The target was the KEOPS complex Pcc1-like subunit from Archaea.

Target sequence: MKPESQLTFSFETHTEAAALGSVLRPEIKSDSRVKTMLEIKDSQLLLTINATDRNAFRSTVNSYARWIRLYEDIGGIE

Starting minibinder sequence: EEPEEVLEDALRLAEAIAKRLKSDRIVITIPVKVRDEDGVIELTMTITYRREGDEVRIEDVKLEIYRKDAEEEEEEEEE

Here is the predicted structure of the unmutated complex.
Amino acid sequence: MKPESQLTFSFETHTEAAALGSVLRPEIKSDSRVKTMLEIKDSQLLLTINATDRNAFRSTVNSYARWIRLYEDIGGIE
Amino acid sequence: EEPEEVLEDALRLAEAIAKRLKSDRIVITIPVKVRDEDGVIELTMTITYRREGDEVRIEDVKLEIYRKDAEEEEEEEEE
């Protein structure tokens, strides 16, 4: 079966959501195995991941996690 | 595919992000949907992280289970 998830990050301000969006946007990719989408609504960031199987989902999540670990302080990025 | 395993994968990403954010308080909602021939199972985990100085701690964790069978049941649980 095909896993999907829409992670919602709720912040107190739009600026915080936008900061996270700026960090994640360069890593947003879609291909034949996974489709991802990034959306900012007010003070929320929605990251949608639809994968063809669990391995594709896990690989994508790990890639994002590795990407995020390069940033010492996301809140300082505008 | 086990919905819990997909949730665990998503949790790894959520934690990595929470540790890198400057925000004092972050609420992360993680809905996981698994579709099969019998219907849709949705797990929603809501985690509140609180930043205290240089540390991020979990303040609250909530798990909600929503199941939509082939008969299209419209039951939802609110916090």

All structures and outcomes described here were predicted by a model, and none was measured experimentally.

Design 1 introduced I26V+I28V into the binder's first strand, and predicted affinity was higher than at the start. Both valines kept their aromatic partners, target F11 for position 26 and F9 for position 28, and V26 also reached F9. Valine retains isoleucine's strand-favoring branch with less bulk, which may suit this patch, although neither replacement was tested alone. This became the running best.

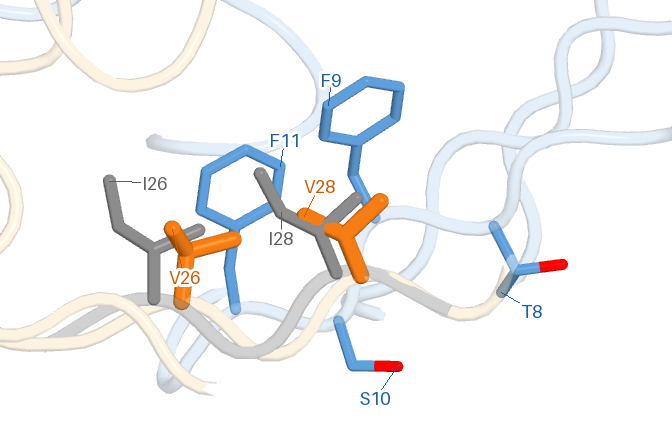
I26V+I28V beside target T8, F9, S10 and F11, with old side chains in gray, new ones in orange and target residues in blue. Only one of the repeated predictions is pictured each time, with dashes for its possible hydrogen bonds; only those that persist from model to model count as bonds in the text.

Design 2 added P31D in the same strand, gave a predicted gain and was carried forward. Proline had rested against target Q6, with a backbone hydrogen bond to S5, whereas aspartate paired backbone to backbone with Q6. Proline lacks an amide hydrogen, so the benefit may reflect more regular strand pairing rather than the added charge.

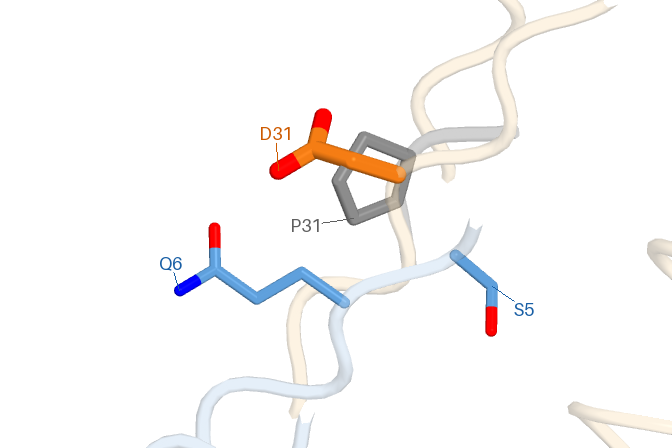
P31D beside target S5 and Q6.

Design 3, L13F+A14H+R20K in the binder's first helix, scored far below the running best. Previously, L13 had contacted target L7, Y64 and A65, A14 had grazed L7 and F9, and R20 had lain against I68, R69 and I74. The model could not place the variant reliably, leaving no new contacts to interpret. Histidine may have been too large for position 14, but its effect was not isolated.

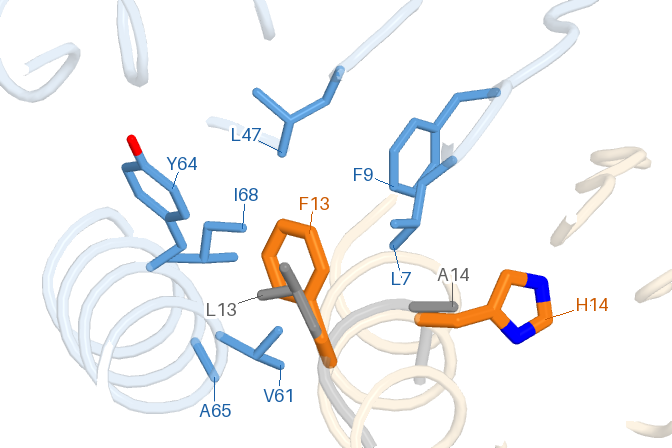
L13F+A14H among target L7, F9, L47, V61, Y64, A65 and I68.

Design 4 carried A16L in the first helix and left predicted affinity essentially unchanged. Alanine had contacted target A65, and the longer leucine also reached I68 and R69. Meanwhile, a hydrogen bond from binder R20 moved from the backbone of target R69 to that of I68. The wider contact brought no net benefit, and design 2 remained the running best.

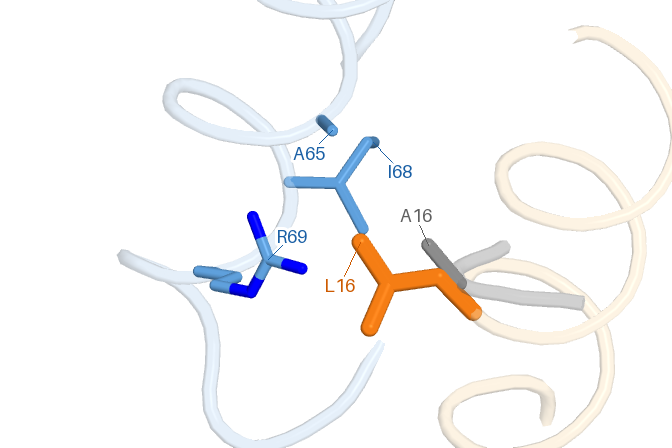
A16L beside target A65, I68 and R69.

With A18V+R20K+T48V, design 5 was more likely to bind, by the model, and became the running best. In the first helix, V18 came to brush target F9, and binder A14 settled against the same ring. K20 kept arginine's positive charge and its contacts with target I68, R69 and I74, and added packing against Y71. Position 48, in the second strand, stayed clear of the target. Closer packing along the helix may have outweighed losses that included the salt bridge from binder D9 to target R54, but no single replacement could be credited.

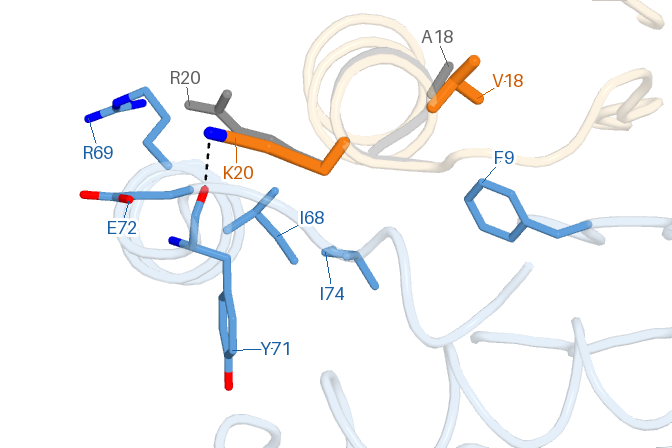
A18V+R20K with target F9, I68, R69, Y71, E72 and I74.

Design 6 tested L13F alone, scored level with the running best and was not kept. Phenylalanine preserved leucine's contacts with target V61, Y64 and A65 and exchanged L7 for L47 and I49. Binder I17 lost target I68, however, and binder V26 lost target F9. The hydrophobic pocket apparently accepted a ring at some cost to packing elsewhere.

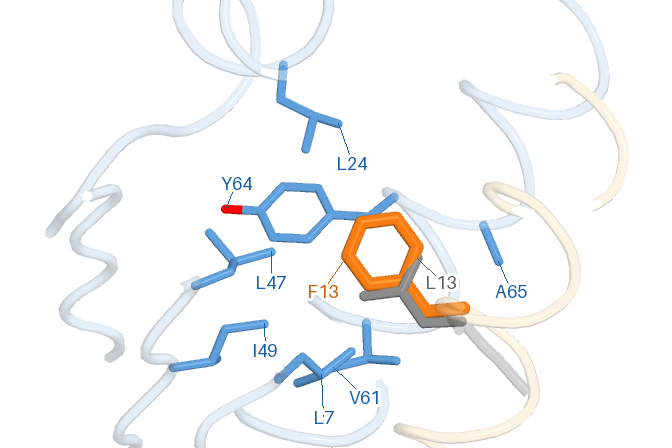
L13F among target L7, L24, L47, I49, V61, Y64 and A65.

In design 7, D9E in the first helix raised predicted affinity. Aspartate had lain against target F57 and R58. Glutamate kept the R58 contact and formed a salt bridge with target R54, which binder V6 now touched as well. The extra methylene plausibly brought the same negative charge within better reach of the arginine. This design became the running best.

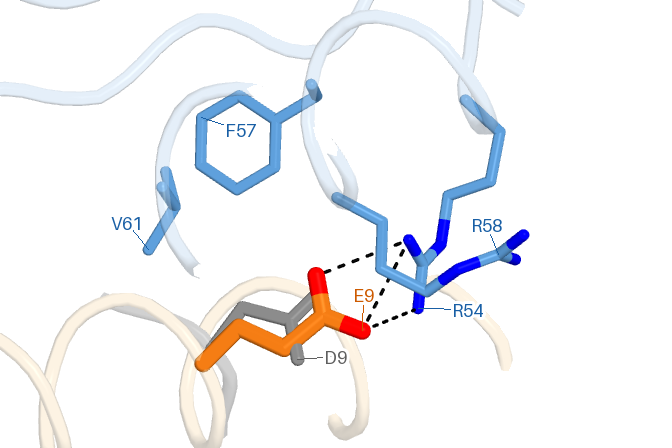
D9E beside target R54, F57, R58 and V61.

Design 8 combined A10S+A16L in the first helix, for a predicted loss. Serine replaced faint contacts with target L7 and V61 with a hydrogen bond to S5, and leucine added target A65 to the existing I68 and R69 contacts. Elsewhere, binder V6 parted from target R54, binder L13 from target L7, and binder K20 lost its hydrogen bond to the target R69 backbone. This pattern suggested a displaced helix.

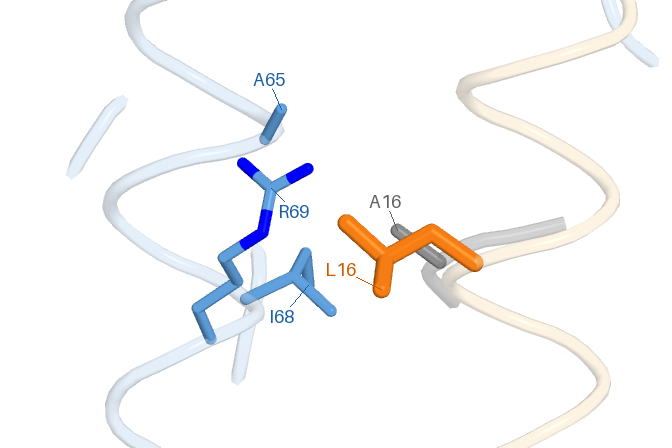
A16L with target A65, I68 and R69.

Design 9, L7A+S23A+D24P, made no appreciable difference to the prediction and was not carried forward. Binder position 7, in the first helix, had no lasting target contact in either form. In the following loop, A23 gave up serine's hydrogen bond to target E16 but lay against both E16 and F11, while P24 gained only glancing contact with target E12 and E16. The hydrogen bond seemed dispensable in this combination.

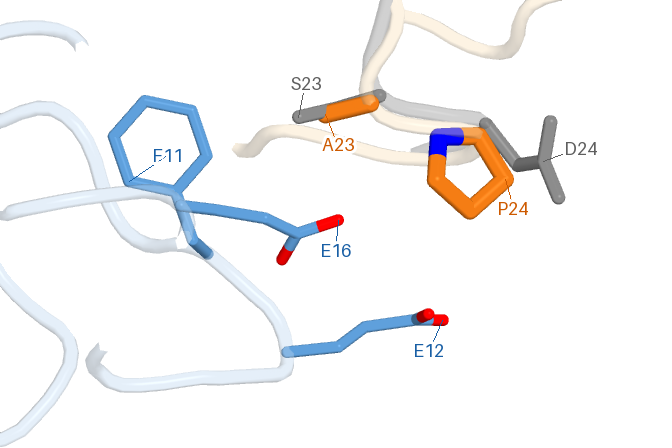
S23A+D24P beside target F11, E12 and E16.

Design 10 placed A16L alone on the running best and scored below it. Leucine again added target A65, and binder V6, L13 and K20 lost the same contacts as in design 8. A replacement that had been neutral in design 4 was thus unfavorable here. Alanine by now already reached target I68 and R69, so there was probably less room for a larger side chain.

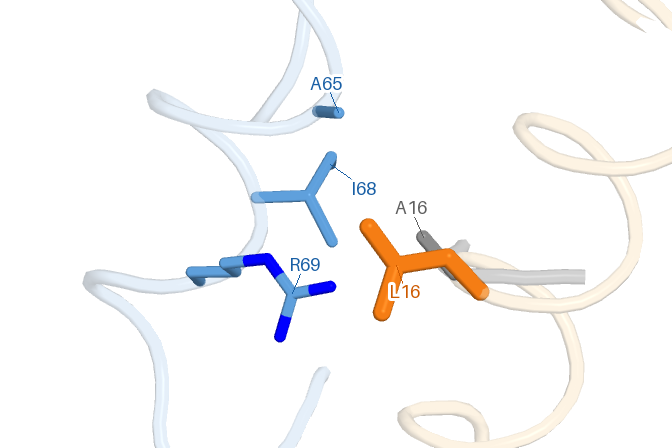
A16L facing target A65, I68 and R69.

For design 11, R12Q+A16Q+V27T, predicted affinity was lower. In the helix, Q12 lost arginine's faint contact with target R69, and Q16 only skimmed A65, I68 and R69, where alanine had sat firmly against the latter two. In the strand, T27 kept the backbone hydrogen bond with target S10. The losses at binder V6, L13 and K20 recurred, pointing to bulk at position 16 without excluding the other replacements.

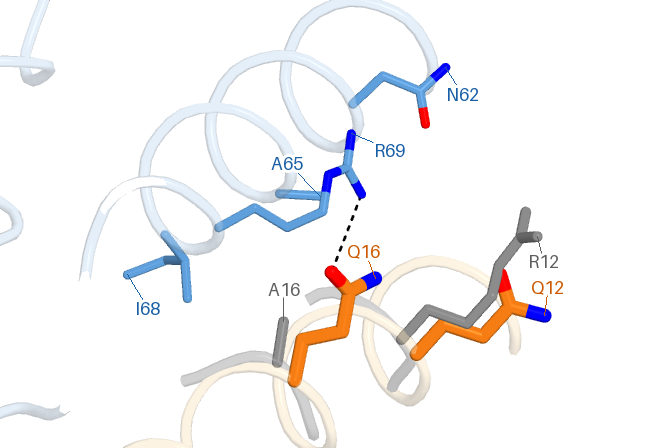
R12Q+A16Q beside target N62, A65, I68 and R69.

Design 12 introduced A14E in the first helix and produced a large predicted loss. Alanine had nestled against target F9, whereas glutamate lost that contact and only grazed target L7. Binder V6 and A16 also separated from target R54 and I68, respectively. A longer, charged side chain was probably both hard to fit and costly to strip of water beside this hydrophobic surface.

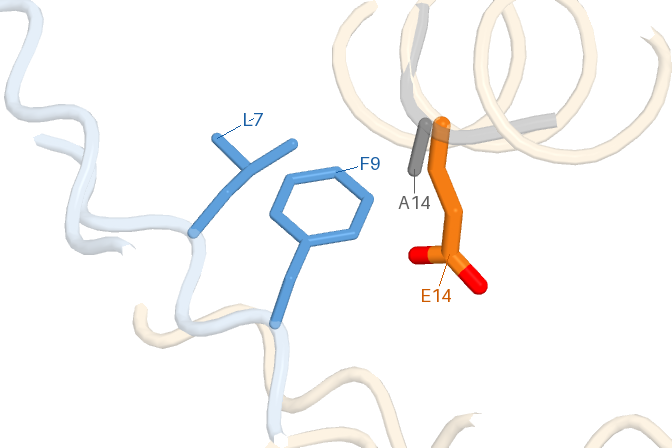
A14E beside target L7 and F9.

Design 13 isolated the loop replacement S23A and scored about the same as the running best, which was retained. Alanine kept the contact with target F11 and dropped the hydrogen bond to E16. As in design 9, the serine hydroxyl appeared to contribute little, perhaps because water competes well for such a bond.

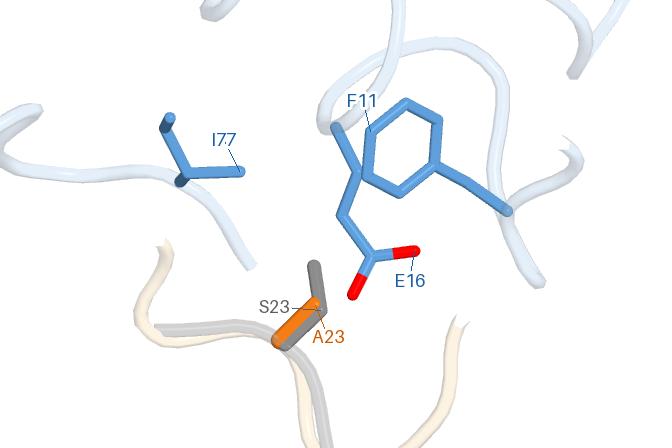
S23A with target F11, E16 and I77.

Design 14, V6Y+E9D+L13I along the first helix, was less likely to bind, by the model. Y6 kept valine's partners, target P3, R54 and F57, and D9 still formed a salt bridge with R54. I13 held target V61 and Y64 but lost L7 and A65, and binder A14 left target F9. Isoleucine branches closer to the backbone than leucine and may have fitted less well, but the design also reversed the favorable D9E, so the cause remained unresolved.

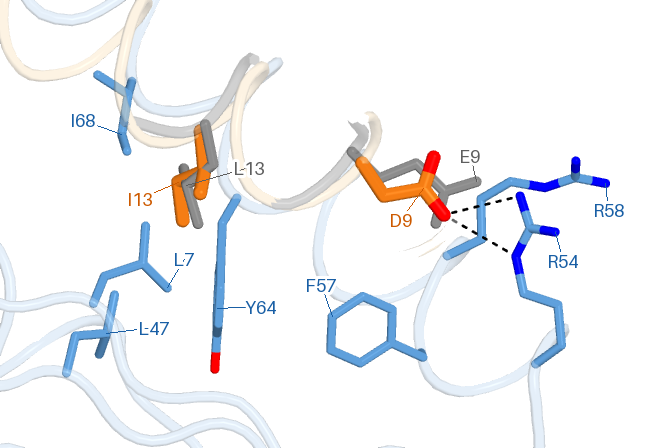
E9D+L13I among target L7, L47, R54, F57, R58, Y64 and I68.

In design 15, A10S alone left predicted affinity about where it was and was not adopted. Serine again traded marginal contacts with target L7 and V61 for a hydrogen bond to S5, a bond that may only have repaid the cost of burying the hydroxyl. Together with design 10, this implicated A16L in the loss seen in design 8.

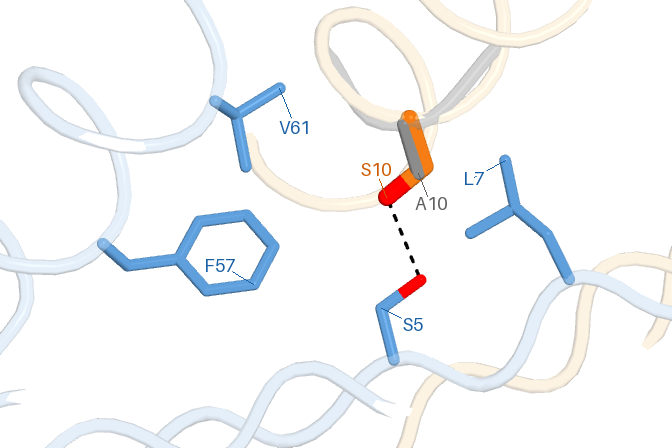
A10S beside target S5, L7, F57 and V61.

Design 16 carried I17V+I41T+L43I and scored below the running best. In the helix, V17 retained isoleucine's partners, target F9, L20 and I68, although binder V6 lost target R54 and binder A16 lost target I68. Positions 41 and 43, in the second strand, had no persistent target contact before or after. The contacts did not settle the cause: valine may have underfilled its pocket, or the strand replacements may have disturbed the binder's fold.

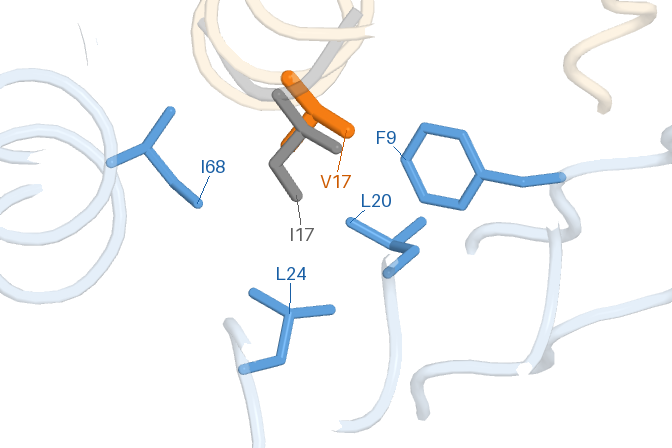
I17V among target F9, L20, L24 and I68.

Design 17, S23G in the loop, brought a predicted loss. Glycine lost both the packing against target F11 and the hydrogen bond to E16, which it now only brushed. Because alanine had been tolerated without that bond, the missing F11 contact or greater loop flexibility was the likelier explanation.

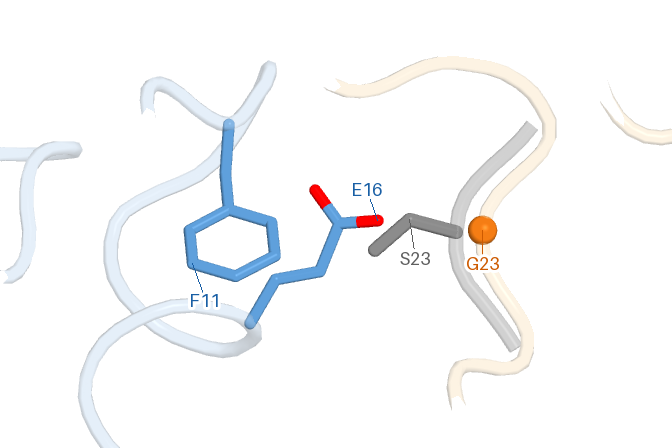
S23G beside target F11 and E16.

With R12A+A16L+S23A in design 18, predicted affinity fell. A12 lost the light contact with target R69, L16 added A65, and A23 kept F11 without the E16 hydrogen bond. Binder V6, L13 and K20 came away from target R54, L7 and I68, respectively. The single replacements pointed to L16 as the main liability, and shortening binder R12 one helical turn away did not rescue it.

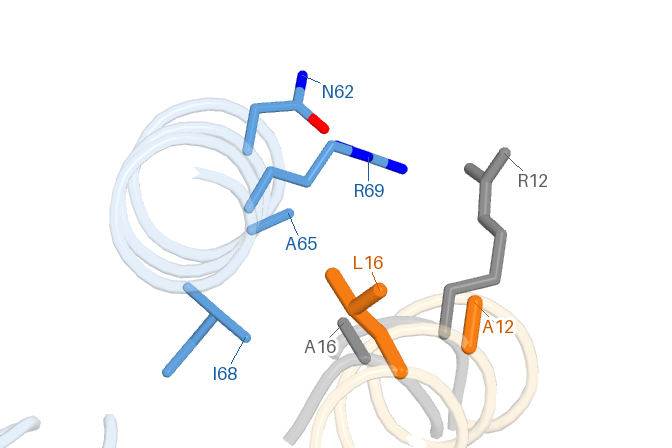
R12A+A16L with target N62, A65, I68 and R69.

Design 19 paired A16L+S23A and was less likely to bind than the running best, by the model. A23 again held target F11 without bonding to E16, and L16 reached A65. Binder E5 gained contact with target R54, but the losses at binder V6, L13 and K20 matched those of design 10, consistent with crowding by leucine alongside a neutral loop replacement.

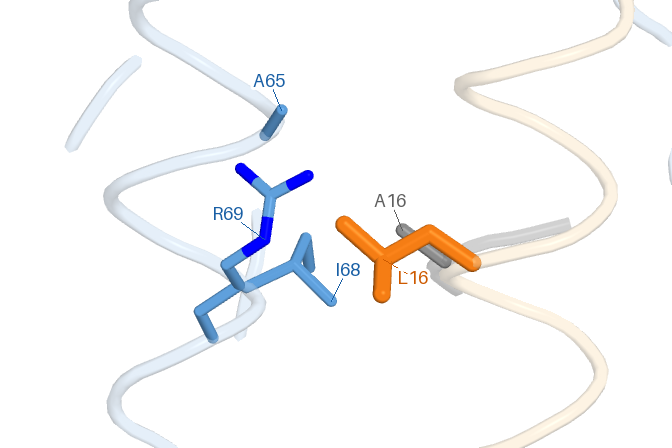
A16L next to target A65, I68 and R69.

The overall best was design 7, which carried D9E+A18V+R20K+I26V+I28V+P31D+T48V. It scored far above the starting binder, and its interface was modelled with confidence.

Final minibinder sequence: EEPEEVLEEALRLAEAIVKKLKSDRVVVTIDVKVRDEDGVIELTMTIVYRREGDEVRIEDVKLEIYRKDAEEEEEEEEE

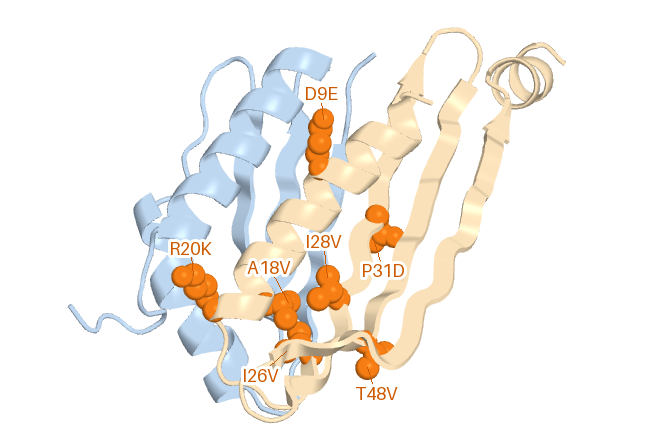
The final complex, with the target in pale blue, the binder in pale orange and side chains that differ from the start as orange spheres.

Overall, the predictions favored a binder that paired one strand with the target's strand and laid a helix across the adjoining hydrophobic surface. Binder positions 27, 29, 31 and 33 supplied backbone hydrogen bonds to target S10, T8, Q6 and E4, with aspartate preferred to proline at 31, while valines at 26 and 28 covered target F9 and F11. On the helix, the model favored hydrophobic residues at 13 (leucine or phenylalanine, against target V61, Y64 and A65) and 17 (isoleucine, against target F9, L20 and I68), with small alanines at 14 and 16. At one end, glutamate at 9 joined binder E5 and V6 around target R54. At the other, lysine at 20, adopted together with valines at 18 and 48, lay along target I68, R69 and I74. Either serine or alanine served at 23, against target F11.

The predictions argued against glutamate at 14, glycine at 23 and, once the helix sat close to the target, bulk at 16. Isoleucine at 13 and valine at 17 were suspect, but were seen only in combinations. Added contacts at a replaced position were no guarantee of a predicted gain, particularly when packing elsewhere along the helix was lost.